Fitting a helical minibinder to a 4Fe-4S ferredoxin-type domain

The site on this target, a 4Fe-4S ferredoxin-type domain-containing protein, poses a problem of mixed chemistry. Nonpolar side chains lie among acidic ones and among loops with exposed backbone. A binder must cover the greasy surface without leaving polar groups buried and unpaired.

Target sequence: MPKIEVDDSYCKGCGLCVDFCPQGIIELDQDVITAKGCHPARLVDENKCTGCANCATMCPDVAIKVWR

Starting design, a 94-residue minibinder: SRYMRIKRRVVNKLLFAKKKEYDKVAEEVIKLIEILLEEAKRESSRRMKRMLSRMIIVLSLKGETIFERRGDEDLAKLFENLEKIVEEEIKKLQ

Modelled complex:
């Protein structure tokens, strides 16, 4: 089952993954602030991920792993 | 899109490159950036220019990030400098 894993230690909350997810299922988590002061990315609907990897491809911080 | 497939392939090579492959993969990333810059110059659609510009910037930033994490300071610095050049070239497209 496809999914992603976001590493909060690397994610700086730039939002590119939000923009490039064709399913529209990634957001910056406003309820979390990392040690670096950023709102990390998270999936809001795990059942709709297709494993396309657009988010990981566009992440400049290399914070996203995709599982197919 | 066609550009996302090409970018994904090159990014995968960068992510999984062994140390002996670093120079070759870095050259492939730089060549892709040059190709995308030429495509952005020819592109008449403002939306497509912006998309290509984002891809170009991300490629340079990913190169810097990956080689920095792998301890290759020379290649990391190369991509840091490339990112500055790319930002200047993208300003000319606007």
């Amino acid at each position: 089952m496809p999914k992603i894993e976001v590493d909060d230690s690397y994610c700086k909350g730039c939002g590119l993954c939000v923009d490039f997810c064709p399913q529209g299922i990634i957001e910056l988590d406003q309820d979390v602030i990392t040690a670096k002061g950023c709102h990390p990315a998270r999936l809001v609907d795990e059942n709709k991920c297709t494993g396309c990897a657009n988010c990981a491809t566009m992440c400049p911080d290399v914070a996203i792993k995709v599982w197919r | 899109s066609r550009y996302m497939r090409i970018k994904r392939r090159v990014v995968n090579k960068l992510l999984f490159a062994k140390k002996k492959e670093y120079d070759k993969v870095a050259e492939e990333v730089i060549k892709l950036i040059e190709i995308l810059l030429e495509e952005a110059k020819r592109e008449s659609s403002r939306r497509m220019k912006r998309m290509l510009s984002r891809m170009i910037i991300v490629l340079s930033l990913k190169g810097e990030t990956i080689f920095e994490r792998r301890g290759d300071e020379d290649l990391a610095k190369l991509f840091e400098n490339l990112e500055k050049i790319v930002e200047e070239e993208i300003k000319k497209l606007q």

All structures and binding effects described here come from computation, not measurement. The binder meets the target with helices 1 and 3. Every mutation is in the binder, and each variant is built on and compared with the template, the best design so far.

1. L61E and T65I alter helix 3, where L61 rests on target P60, while T65 hydrogen-bonds to the P60 backbone and touches target D61 and V62. Next to the template, this variant is predicted to bind worse. It has no reliable modelled pose, so its contacts cannot be read. Adding a charge while removing a hydrogen bond may be costly, but the two effects cannot be separated.

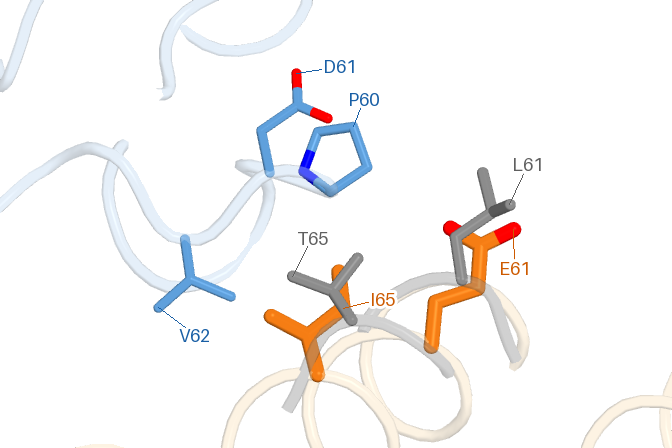
T65I and L61E near target P60, D61 and V62, with old side chains gray, new ones orange and target residues blue. These views use one predicted model apiece and draw its polar contacts as dashes; the discussion ignores those that don't recur across predictions.

2. K7R, V11T, R54F and R69M come together. K7 bonds to the backbone of target T57, which V11 grazes; R54 forms a salt bridge with target D19; R69 bonds to the backbone of target D61 and V62. Predicted affinity is reduced, and the placement is uncertain. Neither phenylalanine nor methionine can reproduce arginine's polar contacts, which is one possible cause.

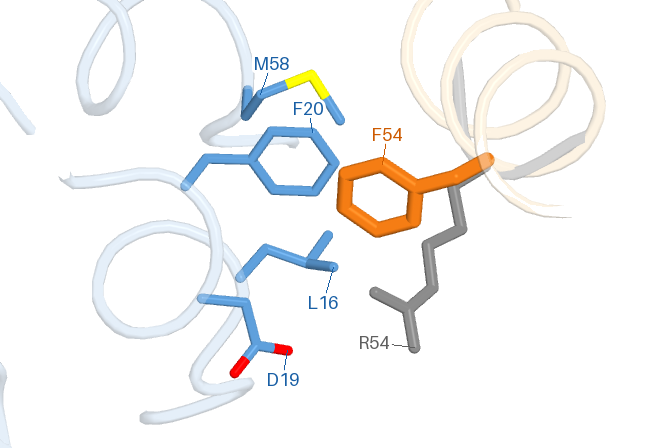
R54F, overlaid on the template's pose, with target L16, D19, F20 and M58.

3. V11Y, M55V, V58I and R69K change the residue beside target T57, two that lie against target M58, and the arginine at the target's D61–V62 backbone. Against the template, the variant loses on predicted affinity. No dependable pose emerges. Three of these swaps keep their chemical class, so shape and reach may matter as well.

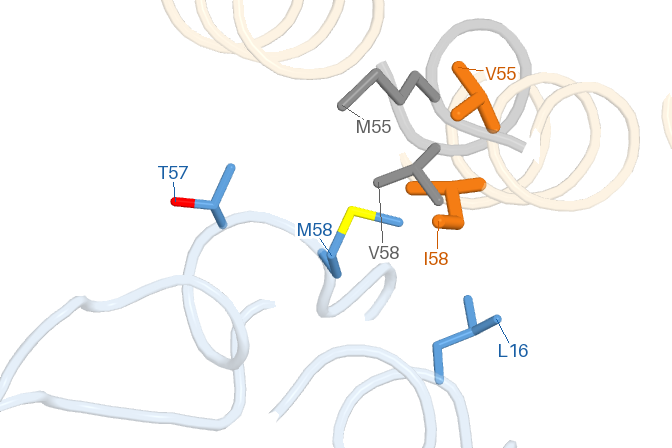
V58I and M55V with target L16, T57 and M58.

4. M4N, M51Q, M55V and I66F replace four nonpolar residues. M4 lies across target N54, T57 and M58, while M51, M55 and I66 meet target F20, M58 and V62, respectively. Under these mutations, modelled binding is worse, with no clear docking arrangement. The two new amides plausibly cover nonpolar surface less well than methionine.

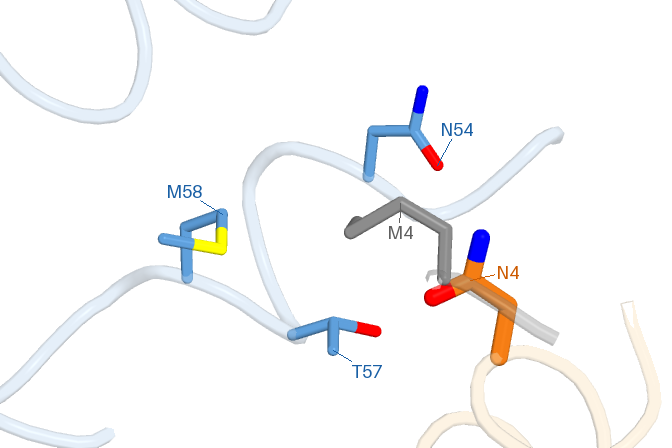
M4N with target N54, T57 and M58.

5. V11Q, V58E, K62I and R69W affect contacts with target T57, M58 and the adjoining loop. K62 bonds to the backbone of target A56 and C59, and R69 to that of D61 and V62. The variant is predicted to bind worse than the template and cannot be placed with confidence. Removing both backbone-binding side chains, or setting a carboxylate against target M58, could be responsible.

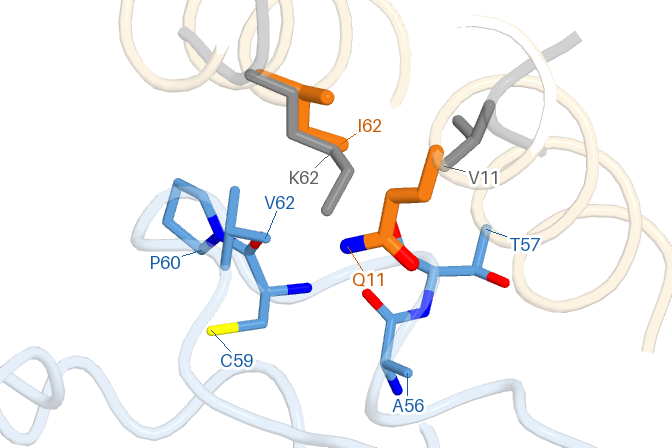
K62I and V11Q, overlaid on the template's pose, with target A56, T57, C59, P60 and V62.

6. M4I and T65M replace the methionine over target N54, T57 and M58 and the threonine bonded to the target P60 backbone. Computed affinity falls, and the pose is unresolved. Branched isoleucine may fit poorly where a flexible chain lay, although T65M could equally be the cause.

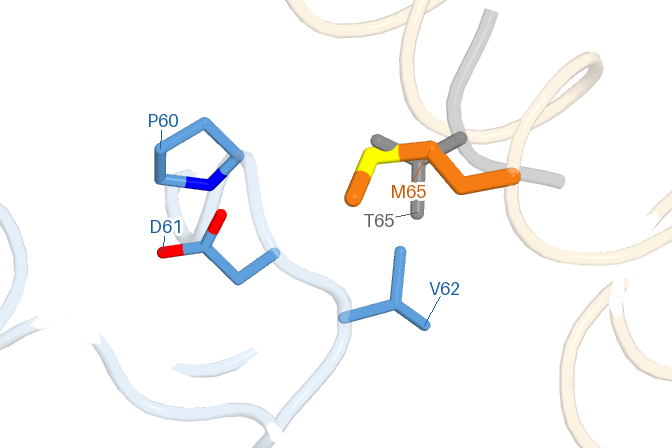
T65M with target P60, D61 and V62.

7. M51Y puts an aromatic ring where methionine touches target F20. The variant roughly ties with the template on predicted affinity. Y51 keeps the contact and binder M4 also reaches F20, but K7 loses its bond to the target T57 backbone. Either side chain seems able to cover F20, and the template stays unchanged.

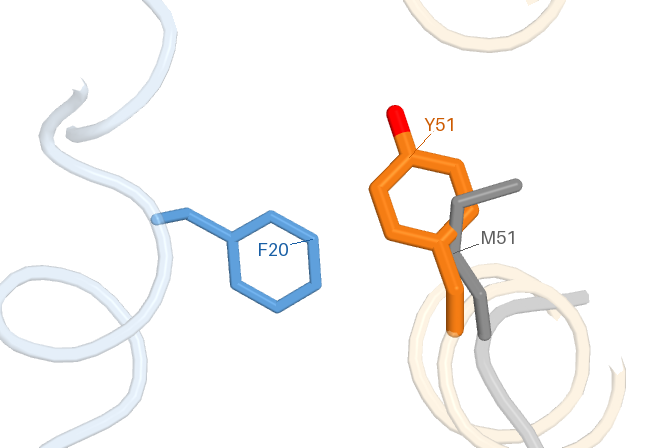
M51Y with target F20.

8. K7M and T65I remove two hydrogen-bond donors. K7 bonds to the target T57 backbone and touches T57 and M58; T65 bonds to the target P60 backbone and touches D61 and V62. Under this pair, predicted binding is far better, and the variant becomes the template. M7 rests on T57, and I65 on D61 and V62. Binder M4, V11 and R54 gain contacts with target F20, T57 and L16, respectively, while R8 loses its bond to the target C52 backbone and K62 its contact with P60. Nonpolar coverage probably outweighs the lost hydrogen bonds. Neither mutation earns the credit alone, and T65I was also part of the loss in variant 1.

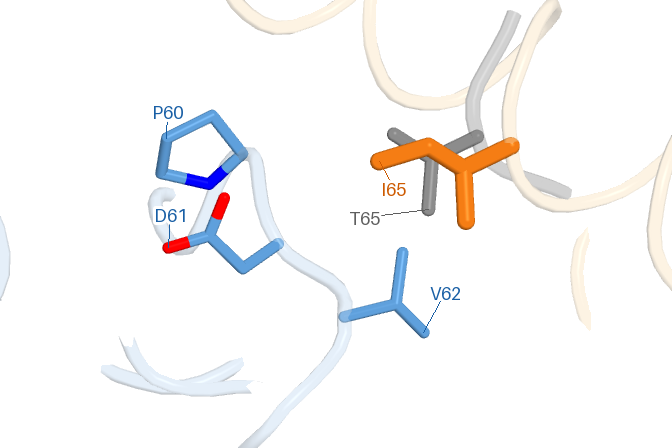
T65I with target P60, D61 and V62.

9. R69N shortens the helix 3 residue that lies against target Y10 and V62 and bonds to the D61 and V62 backbone. The variant is predicted to bind far worse than the template. N69 makes no lasting contact, and binder I65 loses target V62. Asparagine can donate hydrogen bonds, but it apparently lacks the reach to do so here.

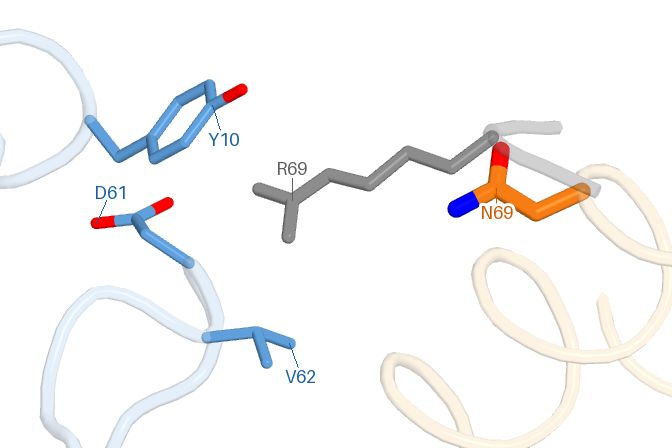
R69N with target Y10, D61 and V62.

10. M4Q changes the helix 1 methionine that now spans target F20, N54, T57 and M58. Predicted affinity is sharply reduced. Q4 retains only F20, and binder R8 loses contact with target T57. Glutamine is nearly as long as methionine, so its polar tip is the likely liability on this largely nonpolar patch.

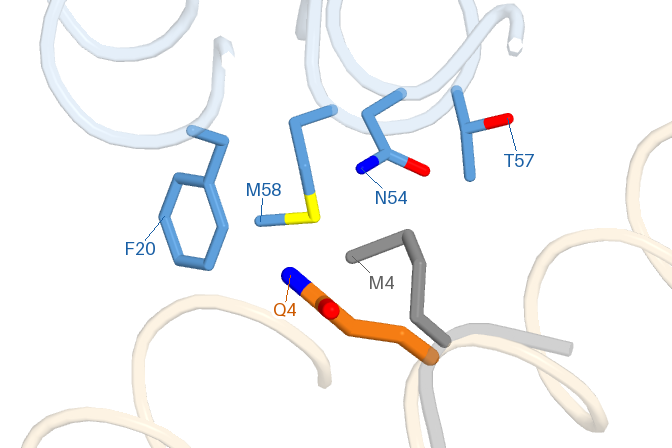
M4Q with target F20, N54, T57 and M58.

11. M7T, R54A, K62N and R69W are combined. M7 touches target T57, R54 meets target L16, F20 and D19, and K62 and R69 hold the target backbone. The variant loses heavily on computed affinity and has no trustworthy pose. Three side chains shrink and the fourth loses its guanidinium group, so several contacts probably fail together.

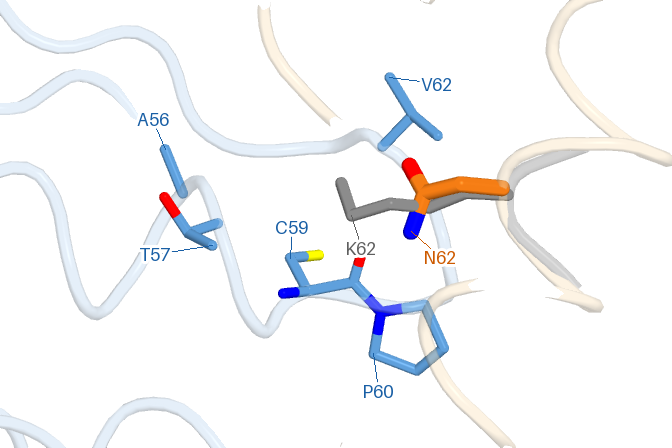
K62N, overlaid on the template's pose, with target A56, T57, C59, P60 and V62.

12. I65Y enlarges the residue lying against target D61 and V62. Under I65Y, modelled binding is far worse. Y65 keeps only V62, binder I66 loses that same target residue, and R69 loses both backbone hydrogen bonds. The ring appears too bulky to let its neighbors sit against the loop.

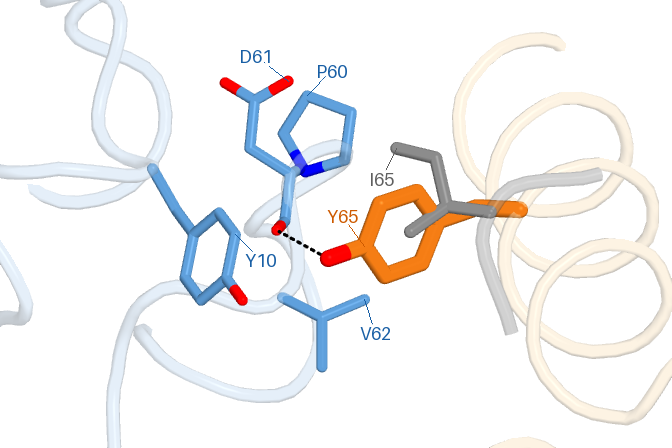
I65Y with target Y10, P60, D61 and V62.

13. R69V puts a small branched side chain in place of the arginine that touches target Y10 and bonds to the D61 and V62 backbone. Next to the template, it is expected to bind far worse, and its position on the target is uncertain. Together with R69N, this suggests that a short residue, polar or not, cannot replace arginine's long reach and hydrogen bonding.

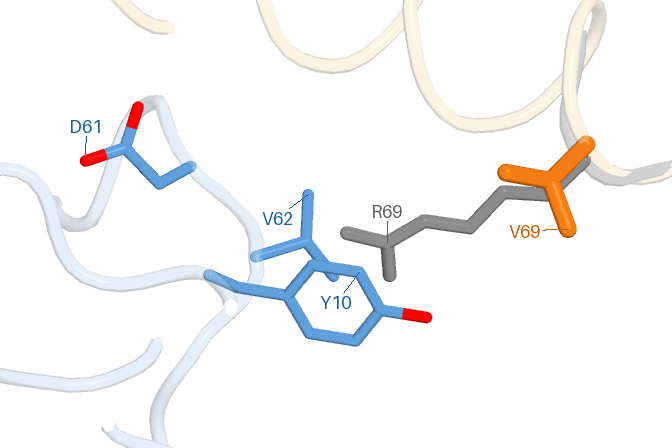
R69V, overlaid on the template's pose, with target Y10, D61 and V62.

14. L15F, M55W, L61Y and I66F introduce four aromatic rings. L15 only brushes target V62, while M55, L61 and I66 contact target M58, P60 and V62, respectively. Predicted affinity drops steeply, and no convincing pose is found. Crowding is a reasonable explanation, though it cannot be assigned to any one ring.

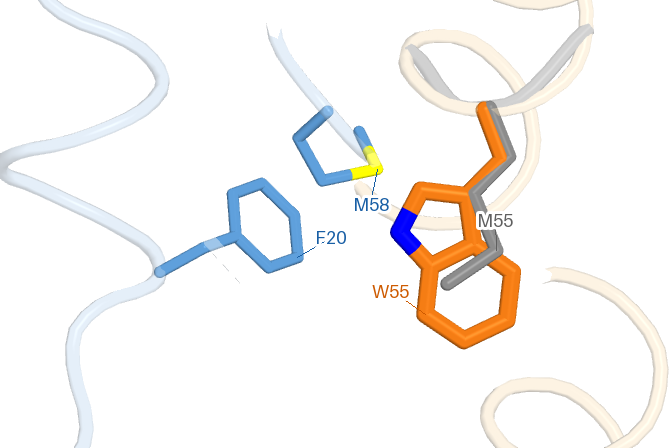
M55W, overlaid on the template's pose, with target F20 and M58.

15. R8K keeps the positive charge at a helix 1 position that touches target A53 and T57 and hydrogen-bonds to N54. Against the template, R8K wins on predicted affinity and is carried forward. K8 keeps the N54 bond and T57 contact, gives up A53, lies closely against N54 and adds a bond to the target C52 backbone. Binder V58 also gains target P60, and K62 gains V62. The compact ammonium group probably fits between these acceptors better than a broad guanidinium.

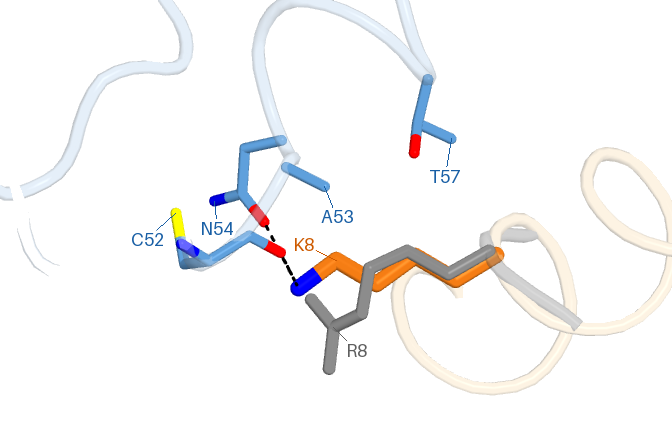
R8K with target C52, A53, N54 and T57.

16. M4L, V11D, K62L and I65E span both contact helices. M4 covers the patch around target M58, V11 touches target T57, K62 bonds to the target A56 and C59 backbone, and I65 meets target D61 and V62. Computed binding is far worse, without a credible pose. Two carboxylates enter former nonpolar contacts, one beside acidic D61, and a backbone donor disappears. Any of these could contribute, as could the leucine at position 4.

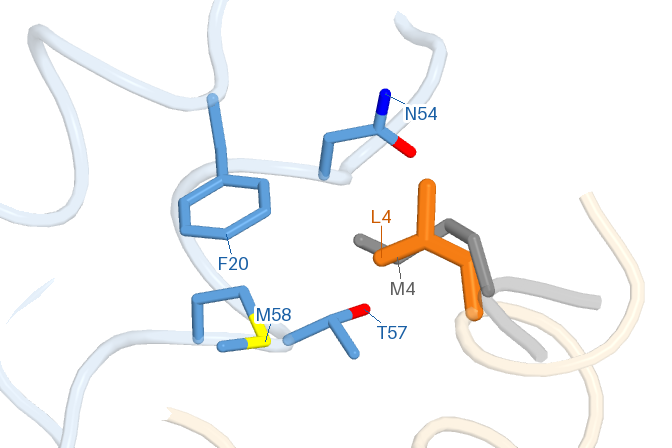
M4L with target F20, N54, T57 and M58.

17. K49R, R54I, S60Y and L61E all lie in helix 3. K49 and S60 have no persistent target contact, R54 touches target L16 and pairs with D19, and L61 rests on target P60. The variant is predicted to bind better and becomes the template. I54 keeps L16 without the salt bridge, E61 still meets P60, and R49 and Y60 make no steady contact. Isoleucine may suit L16, but the contacts do not explain the gain, and no mutation is isolated. Both mutations of variant 1 are now in the template, showing that a losing pair can be accommodated in another context.

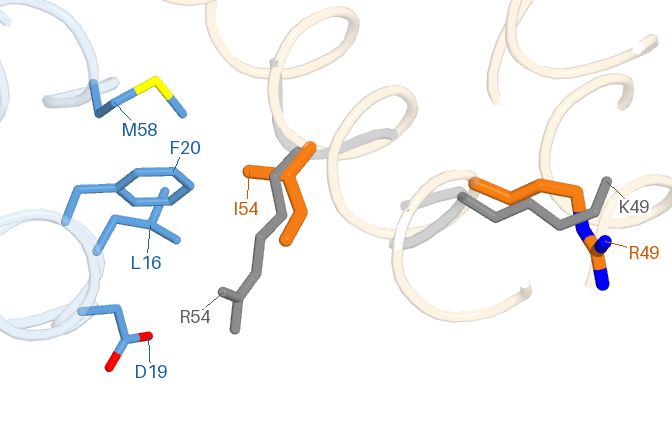
R54I and K49R with target L16, D19, F20 and M58.

18. K31E in helix 2 and E87D in helix 4 change residues with no stable target contact. Predicted affinity is essentially unchanged, and the template is retained. The new residues also stay clear of the target, which probably explains why even a charge reversal matters little.

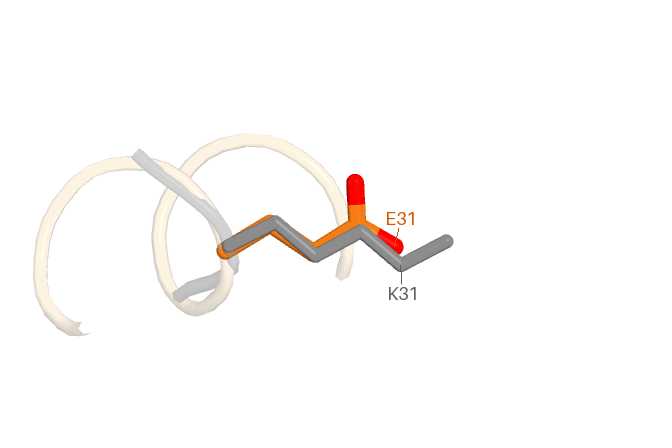
K31E, with no target residue near enough to be drawn.

The best design is variant 17, which carries K7M, R8K, K49R, R54I, S60Y, L61E and T65I. It has a confidently modelled interface and is predicted to bind far better than the starting design.

Final sequence: SRYMRIMKRVVNKLLFAKKKEYDKVAEEVIKLIEILLEEAKRESSRRMRRMLSIMIIVLYEKGEIIFERRGDEDLAKLFENLEKIVEEEIKKLQ

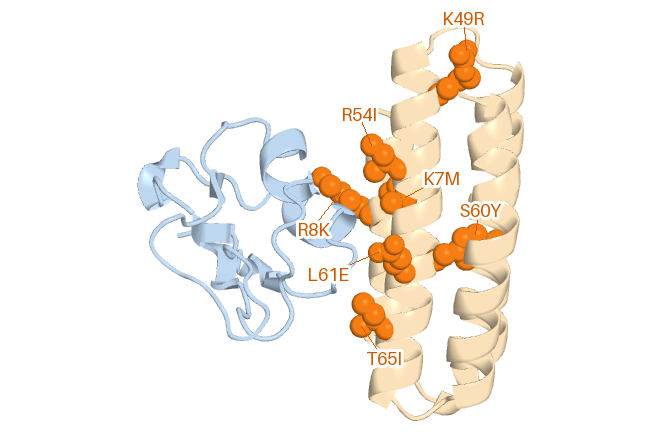
The final complex, with the target pale blue, the binder pale orange and side chains that differ from the start shown as orange spheres.

For this target, the predictions favor nonpolar coverage combined with long basic side chains that reach backbone oxygens. On helix 1, they favor methionine at position 4 across target F20, N54, T57 and M58, and lysine at 8 for target C52 and N54. On helix 3, they favor arginine at 69 for the target D61–V62 backbone and isoleucine over tyrosine at 65. Single mutations support each of these choices.

The evidence is less direct for binder M7 and V11 on target T57, I54 on L16, M55 and V58 on M58, and I66 on V62. The same holds for binder K62, which bonds to the target A56 and C59 backbone and is replaced only in losing combinations. Position 51 accepts methionine or tyrosine, and the salt bridge to target D19 appears dispensable. The predictions disfavor a polar tip at 4, a bulky ring at 65, a short side chain at 69 and, more tentatively, several new aromatic rings at once or carboxylates at 11, 58 and 65.